# Designing a minibinder against PncA

The target is PncA, a putative isochorismatase family protein from bacteria.

Target sequence: MKKALLVIDMLNDFINPKGNLYIGESGEKIIPFIKERITEFRKNDKVIYLCDAHADDDKEFKDWPPHAIKGSWGAQVVDEIAPQPEDTVVEKKTYDGFIKTELESILEKENVSEIYVVGVLTNICVLYTSAHAKMLGYPVTVYRKGCASITPEKHEWALKEMSESLKIEVL

Starting binder, 67 residues: NLRRLRKFLINEIAKLQKKLRRQQRRQRRRRRKKGQKKPTKAEKKENEKLEDKLQKYIELFHEALAQ

The two are predicted to dock like this:
């Protein structure tokens, strides 16, 4: 039985000051915590990166500036926590890391029994992916120190929603 | 109205991204002809002007979104 750490959208476009949709210093501040968790999970458990990977003409760009274009620097995980060959990378085109991806089949194939979550944004991709995992029946834990959003208010609101409504453990 | 502001900012950000990519392509072509691989100080300074404007518009977009 294995644990899985989901590392959500820690991409240059969101986290790097030169990124196309830079979220501010809050995104950089969570990097040390995420790095420590990745190092620990690599010992005996799974590290799975969930990464936005959009086509140039993605319909999402009606509501968001162009970002995380597949193959671009902006779609790469930040250097500080870059994937290693033994890690798994799952590309996604929506907020939810499960929709039209191989994530569910990977979790089953690897005999994952518990899911842990870090990344951005707390109230969007983190929330919706964590909710989906919970509805599939996984025990889910979200590390608050490993998540960030645009504002503290949106971050705290999402953590409270996950804890109170979804019964997700928030550490 | 915030909806119109967000759409305006999305469009302006996209235009700036395009302009920066075109500028960087021209710089790379010039460097290739001269056998140079690293961006010059002048090229970096030119890029910074667009990058700074882009960052300011992205901040405004997030502010508008947070309203």
């Amino acid at each position: 039985m294995k644990k899985a750490l989901l590392v959500i959208d820690m991409l240059n476009d969101f986290i790097n000051p030169k990124g196309n949709l830079y979220i501010g210093e809050s995104g950089e501040k969570i990097i040390p915590f995420i790095k420590e968790r990745i190092t620990e999970f690599r010992k005996n458990d799974k590290v799975i990166y969930l990464c936005d990977a959009h086509a140039d003409d993605d319909k999402e760009f009606k509501d968001w500036p162009p970002h995380a274009i597949k193959g671009s620097w902006g779609a790469q995980v930040v250097d500080e926590i870059a994937p290693q060959p033994e890690d798994t990378v799952v590309e996604k085109k929506t907020y939810d890391g499960f929709i039209k991806t191989e994530l569910e089949s990977i979790l089953e194939k690897e005999n994952v029994s518990e899911i842990y979550v870090v990344g951005v944004l707390t109230n969007i991709c983190v929330l919706y992916t964590s909710a989906h995992a919970k509805m599939l029946g996984y025990p889910v834990t979200v590390y608050r120190k490993g998540c960030a959003s645009i504002t503290p208010e949106k971050h705290e609101w999402a953590l409270k929603e996950m804890s109170e409504s979804l019964k997700i453990e928030v550490l | 109205n915030l909806r119109r502001l967000r759409k305006f900012l999305i469009n302006e950000i996209a235009k700036l991204q395009k302009k920066l990519r075109r500028q960087q392509r021209r710089q790379r072509r010039r460097r290739r002809k001269k056998g140079q691989k690293k961006p010059t100080k002048a090229e970096k300074k030119e890029n910074e002007k667009l990058e700074d404007k882009l960052q300011k518009y992205i901040e405004l977009f997030h502010e508008a979104l947070a309203q």

The site is made largely of target loops, with Asn20, Leu21 and Tyr22 in one, Trp64, Pro65 and Pro66 in another, and Ile150 in a third. The binder lays two helices across them. All structures and effects on binding here are computer predictions, not measurements. Each step mutates the reference, meaning the best design so far, and is compared with it.

## Helix 2 and its neighbours on helix 1

Q: How does Q55L fare?

A: It ranks better and becomes the reference. Binder Gln55 only grazes target Pro17 and Tyr22, whereas leucine packs against Tyr22. A nonpolar side chain probably suits that aromatic ring better than an amide does.

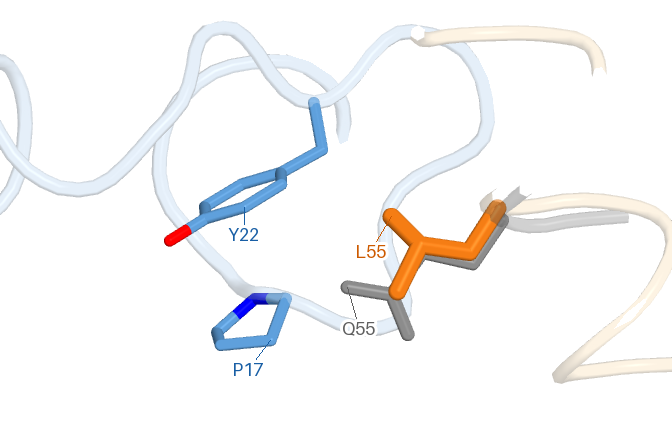
Q55L beside target Pro17 and Tyr22, with the old side chain gray, the new one orange and target residues blue. Here and below, any dashes link polar atoms that lie close in one sampled model; a bond that most other predictions lack is treated as absent in the text.

Q: What comes of F61A+A66M?

A: The pair ranks far worse and is dropped. In the reference, binder Phe61 rests on target Leu21, Trp64 and Pro65, while binder Ala66 just brushes target Lys154. The variant has no reliable predicted pose, so its contacts cannot be read. Removing the large ring is a plausible cause, though methionine may contribute.

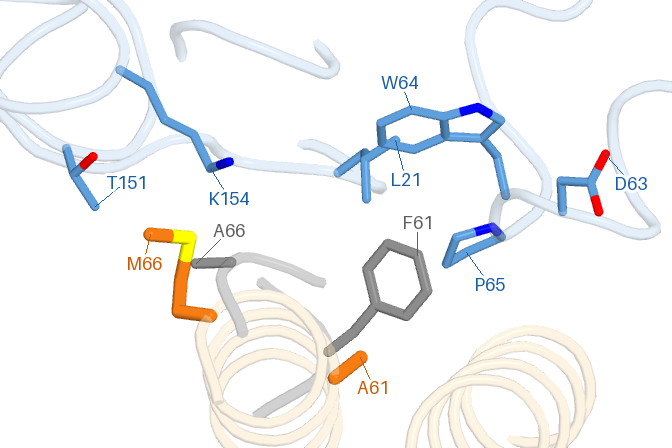
F61A+A66M laid onto the reference pose, near target Leu21, Trp64, Pro65 and Lys154.

Q: How does I10A+L65W compare?

A: It ranks far worse, so the reference stands. Ile10, on helix 1, covers target Asp63, Trp64 and Pro65, but alanine reaches only Pro65. Tryptophan at binder position 65 meets target Trp64, as leucine does, and binder Gln17 stops packing on target Pro66. Lost coverage, added bulk or both could be responsible.

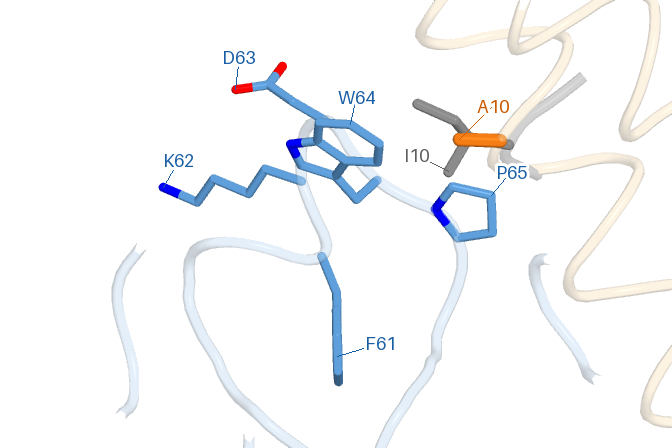
I10A beside target Asp63, Trp64 and Pro65.

Q: What is the effect of H62L+A66M?

A: This variant ranks worse and is set aside. Binder His62 packs on target Leu21 and Ile150 and hydrogen-bonds to the backbone of Tyr22. Leucine, which has no polar group, keeps only Ile150, and binder Phe61 also loses Leu21. Methionine adds packing on target Ile150 and Lys154, apparently too little to compensate.

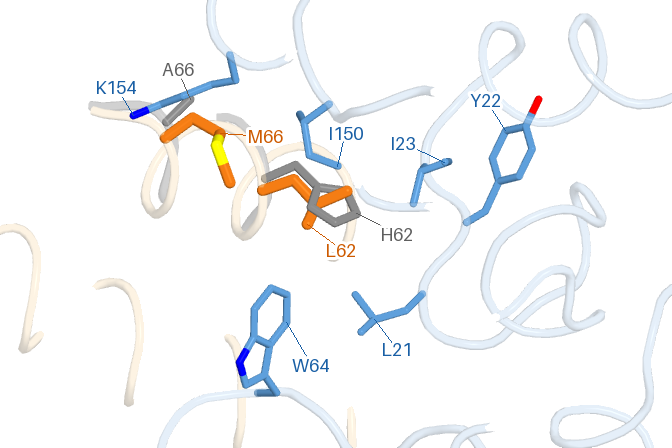
H62L+A66M with target Leu21, Tyr22, Ile150 and Lys154.

## Helix 1

Q: What does K7R do?

A: It ranks about the same and is not kept. Binder Lys7 has no stable target contact at this stage, and arginine merely skims target Lys62. Exchanging positive side chains at the edge of the site seems to matter little.

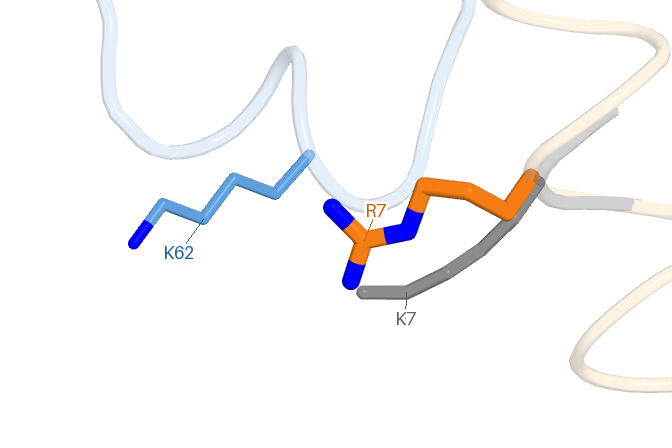
K7R near target Lys62.

Q: Where does I13T+A14G land?

A: It ranks worse, leaving the reference unchanged. Threonine still packs on target Pro65, as binder Ile13 does, but glycine keeps only a faint trace of Ala14's contact with target Pro66. Binder Phe61 loses target Leu21 too. Both mutations remove nonpolar surface facing the proline rings, and both tend to destabilize a helix, so either may be to blame.

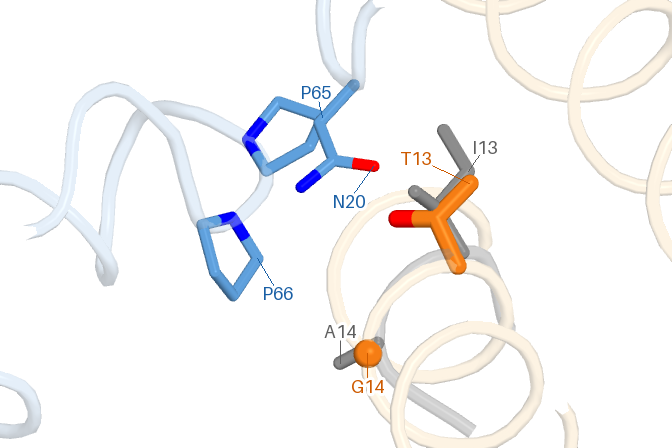
I13T+A14G with target Asn20, Pro65 and Pro66.

## Helix 2 and the Asn20 loop

Q: How does I58Q+F61I turn out?

A: It ranks far worse and is discarded. Binder Ile58 packs on target Asn20 and Leu21, while glutamine only grazes Gly19 and Asn20. Isoleucine at binder position 61 keeps target Pro65 but loses Leu21 and Trp64.

Nearby contacts shift as well: binder His62 trades target Leu21 for Ile23, and binder Leu55 leaves target Tyr22. The likely problem is thinner hydrophobic packing at the centre, though the two mutations cannot be separated.

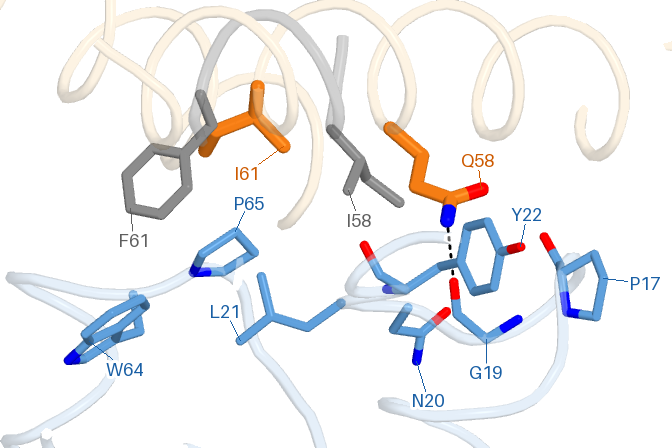
I58Q+F61I among target Asn20, Leu21, Trp64 and Pro65.

Q: What happens with L9A+H62R?

A: The ranking is essentially level, and the reference stays. Binder position 9 makes no steady target contact with either residue. Arginine at binder position 62 preserves the hydrogen bond to the target Tyr22 backbone and the packing on Ile150, and exchanges Leu21 for Tyr22 and Ile23. Elsewhere, binder Leu65 gains target Ile150 while binder Ile58 loses target Leu21. The gains and losses may simply cancel.

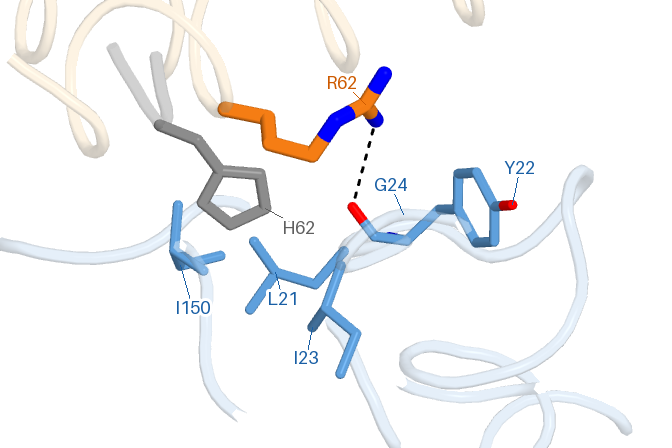
H62R beside target Leu21, Tyr22, Ile23 and Ile150.

Q: What is the result of L54K+H62Y?

A: It ranks better, and both mutations enter the reference. Binder Leu54 hardly reaches target Asn20, but lysine hydrogen-bonds to Asn20 and to the backbone of Lys18. Tyrosine at binder position 62 keeps histidine's packing on target Leu21 and Ile150, adds Tyr22 and Ile23, and bonds to the backbone of Leu21 in place of Tyr22.

Lysine's amino group suits exposed loop oxygens, and tyrosine combines a broad ring with a polar tip. Either could supply the gain.

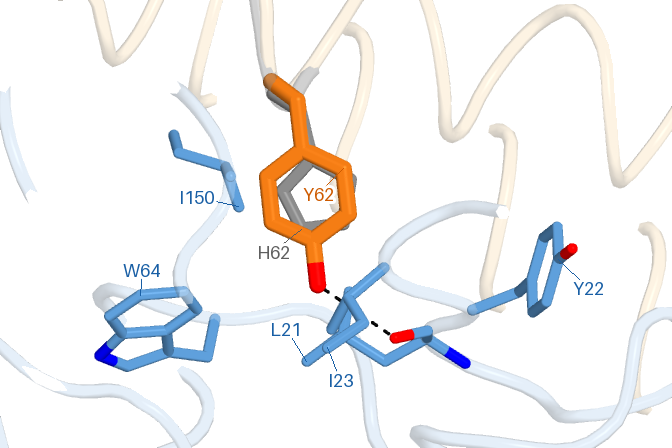
H62Y with target Leu21, Tyr22, Ile23 and Ile150.

## Positions away from the target

Q: How does N11R+R21E perform?

A: This pair ranks better and is carried forward. Neither helix 1 position touches the target consistently, before or after, so contacts do not explain the result. An effect on helix stability or charge distribution is possible but untested.

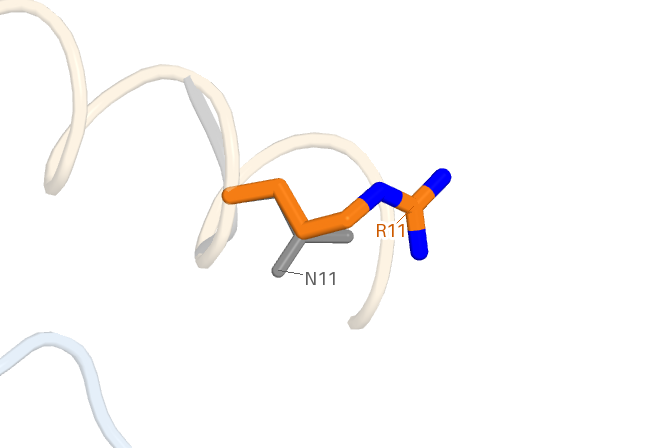
N11R, with no target residue close enough to draw.

Q: What follows from E48K?

A: The ranking barely moves, and Glu48 is retained. This helix 2 position has no lasting target contact as glutamate or lysine, which may be why reversing its charge makes so little difference.

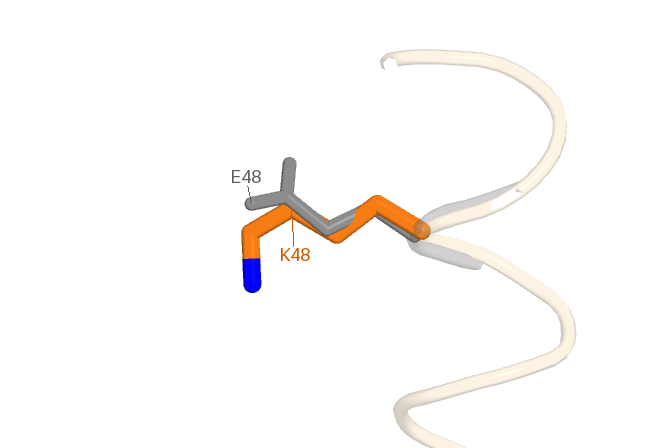
E48K, with no target residue near enough to show.

## The centre of the interface and its rim

Q: How does I10Y+I58L rank?

A: Far worse, and it is dropped. In the reference, binder Ile10 lies on target Asp63, Trp64 and Pro65, and binder Ile58 on target Asn20 and Leu21. The variant yields no dependable pose. Tyrosine is bulkier and leucine branches differently, so a poorer fit is conceivable at either position even though both still offer nonpolar surface.

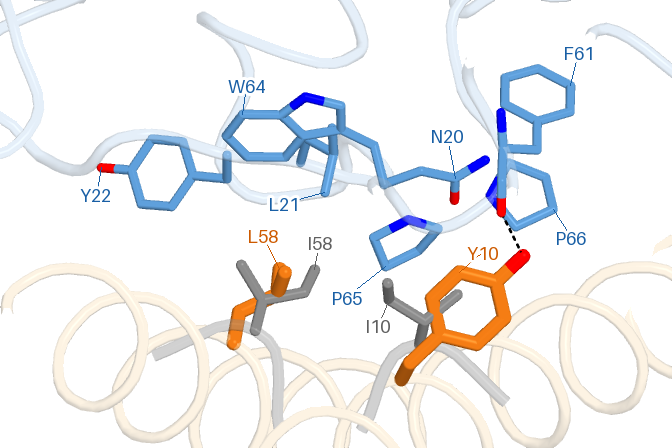
I10Y+I58L near target Asn20, Leu21, Trp64 and Pro65.

Q: What does K54F bring?

A: The design ranks far worse, so Lys54 stays. Phenylalanine packs on target Asn20 but cannot make lysine's hydrogen bonds to Asn20 and the Lys18 backbone. Binder Gln17 also loses its bond to the Asn20 backbone. This single mutation suggests that the edge of the loop prefers a hydrogen-bond donor to a nonpolar partner, in line with the earlier replacement of leucine.

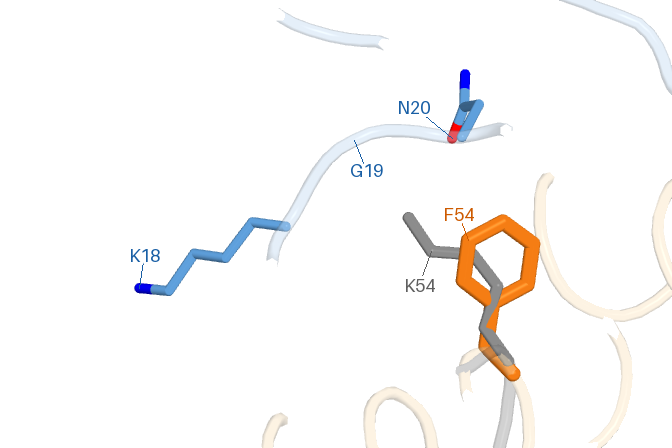
K54F beside target Lys18, Gly19 and Asn20.

Q: What is the outcome of F61V?

A: It ranks far worse and is not adopted. Binder Phe61 packs on target Trp64 and Pro65 in the current reference, and valine reaches only Pro65. Binder Arg6 gains a salt bridge with target Asp63, and binder Tyr62 now meets Trp64, while binder Gln17 loses some of its hold on target Asn20 and Pro66.

Here the loss of phenylalanine is isolated. Together with the alanine and isoleucine variants, it suggests that a large ring is needed to span the tryptophan and proline.

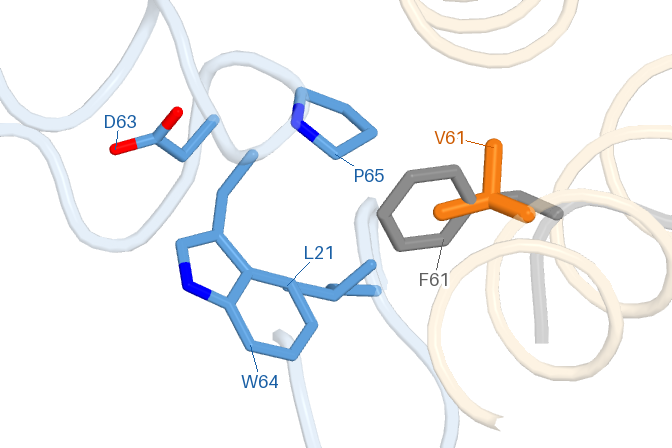
F61V with target Leu21, Asp63, Trp64 and Pro65.

Q: How does Y62V+A66Y do?

A: The combination ranks far worse, and the reference holds. Valine keeps only target Ile150, giving up binder Tyr62's packing on target Leu21, Tyr22 and Ile23 and its backbone hydrogen bond. Tyrosine at binder position 66 gains target Ile150, Thr151 and Lys154.

As with H62L+A66M, extra contact near Lys154 does not appear to replace the hold on the loop. Both variants also enlarge Ala66, however, which could itself be harmful.

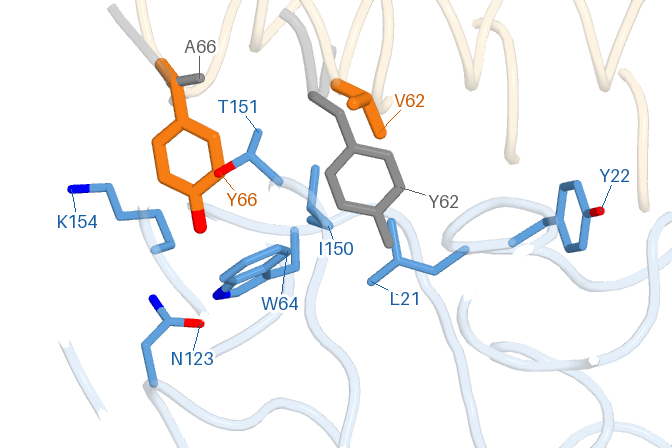
Y62V+A66Y among target Leu21, Tyr22, Ile150, Thr151 and Lys154.

Q: What happens with A14L+I58Q?

A: It ranks far worse and is left behind. Leucine at binder position 14 packs on target Pro66, as alanine does. Glutamine at binder position 58 keeps target Asn20 and hydrogen-bonds to the backbone of Gly19 and Asn20, but loses Leu21. Burying Leu21 may be worth more than those bonds, although crowding by the new leucine cannot be excluded.

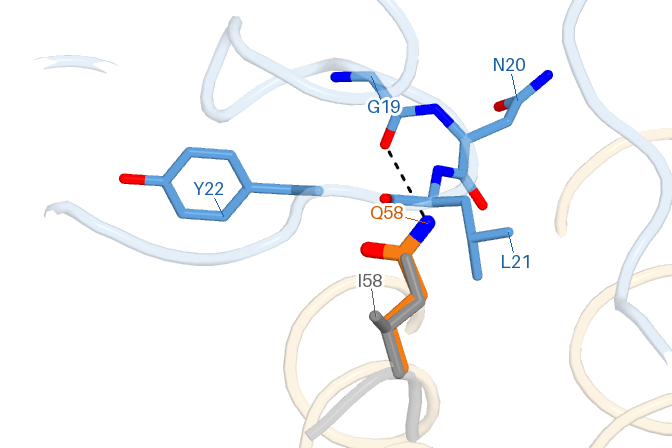
I58Q beside target Gly19, Asn20, Leu21 and Tyr22.

Q: How does Q17I compare?

A: It ranks about equal, and Gln17 remains. Glutamine at this binder position packs on target Asn20 and Pro66 and hydrogen-bonds to their backbones, while isoleucine only packs on Asn20. Those bonds therefore seem replaceable, and their loss is unlikely to explain the earlier declines by itself.

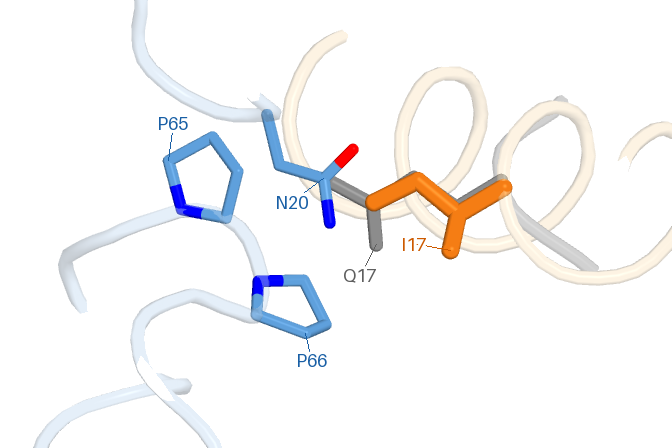
Q17I with target Asn20, Pro65 and Pro66.

## The resulting design

The best design carries N11R+R21E+L54K+Q55L+H62Y. It ranks far better than the start, and its interface is predicted with confidence.

Final sequence: NLRRLRKFLIREIAKLQKKLERQQRRQRRRRRKKGQKKPTKAEKKENEKLEDKKLKYIELFYEALAQ

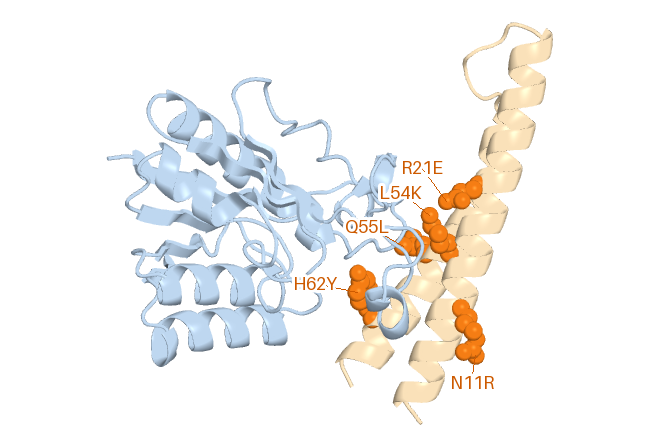
The whole final complex, with the target pale blue, the binder pale orange and the side chains that differ from the start shown as orange spheres.

## What this target wants

The predictions favor a hydrophobic centre with hydrogen bonds at the loop edge. Single mutations give the clearest evidence: a large aromatic ring at binder position 61 against target Trp64 and Pro65, a donor such as lysine at 54 for target Asn20 and the Lys18 backbone, and leucine at 55 against target Tyr22.

Paired mutations point, less firmly, to isoleucine at binder position 10 over target Asp63, Trp64 and Pro65, and at 58 over target Asn20 and Leu21. They also support binder Ile13 and Ala14 against the target prolines. Binder position 62 seems to want a sizeable side chain that both packs and bonds to the loop backbone, with tyrosine in the best design. Binder positions 7, 17 and 48 tolerate the substitutions tried, and N11R+R21E helps for reasons the contacts do not reveal.

On the binder, the predictions argue against shrinking Phe61, making position 54 nonpolar, or replacing Ile10 or Ile58. They also discourage a purely aliphatic residue at 62 combined with added bulk at 66.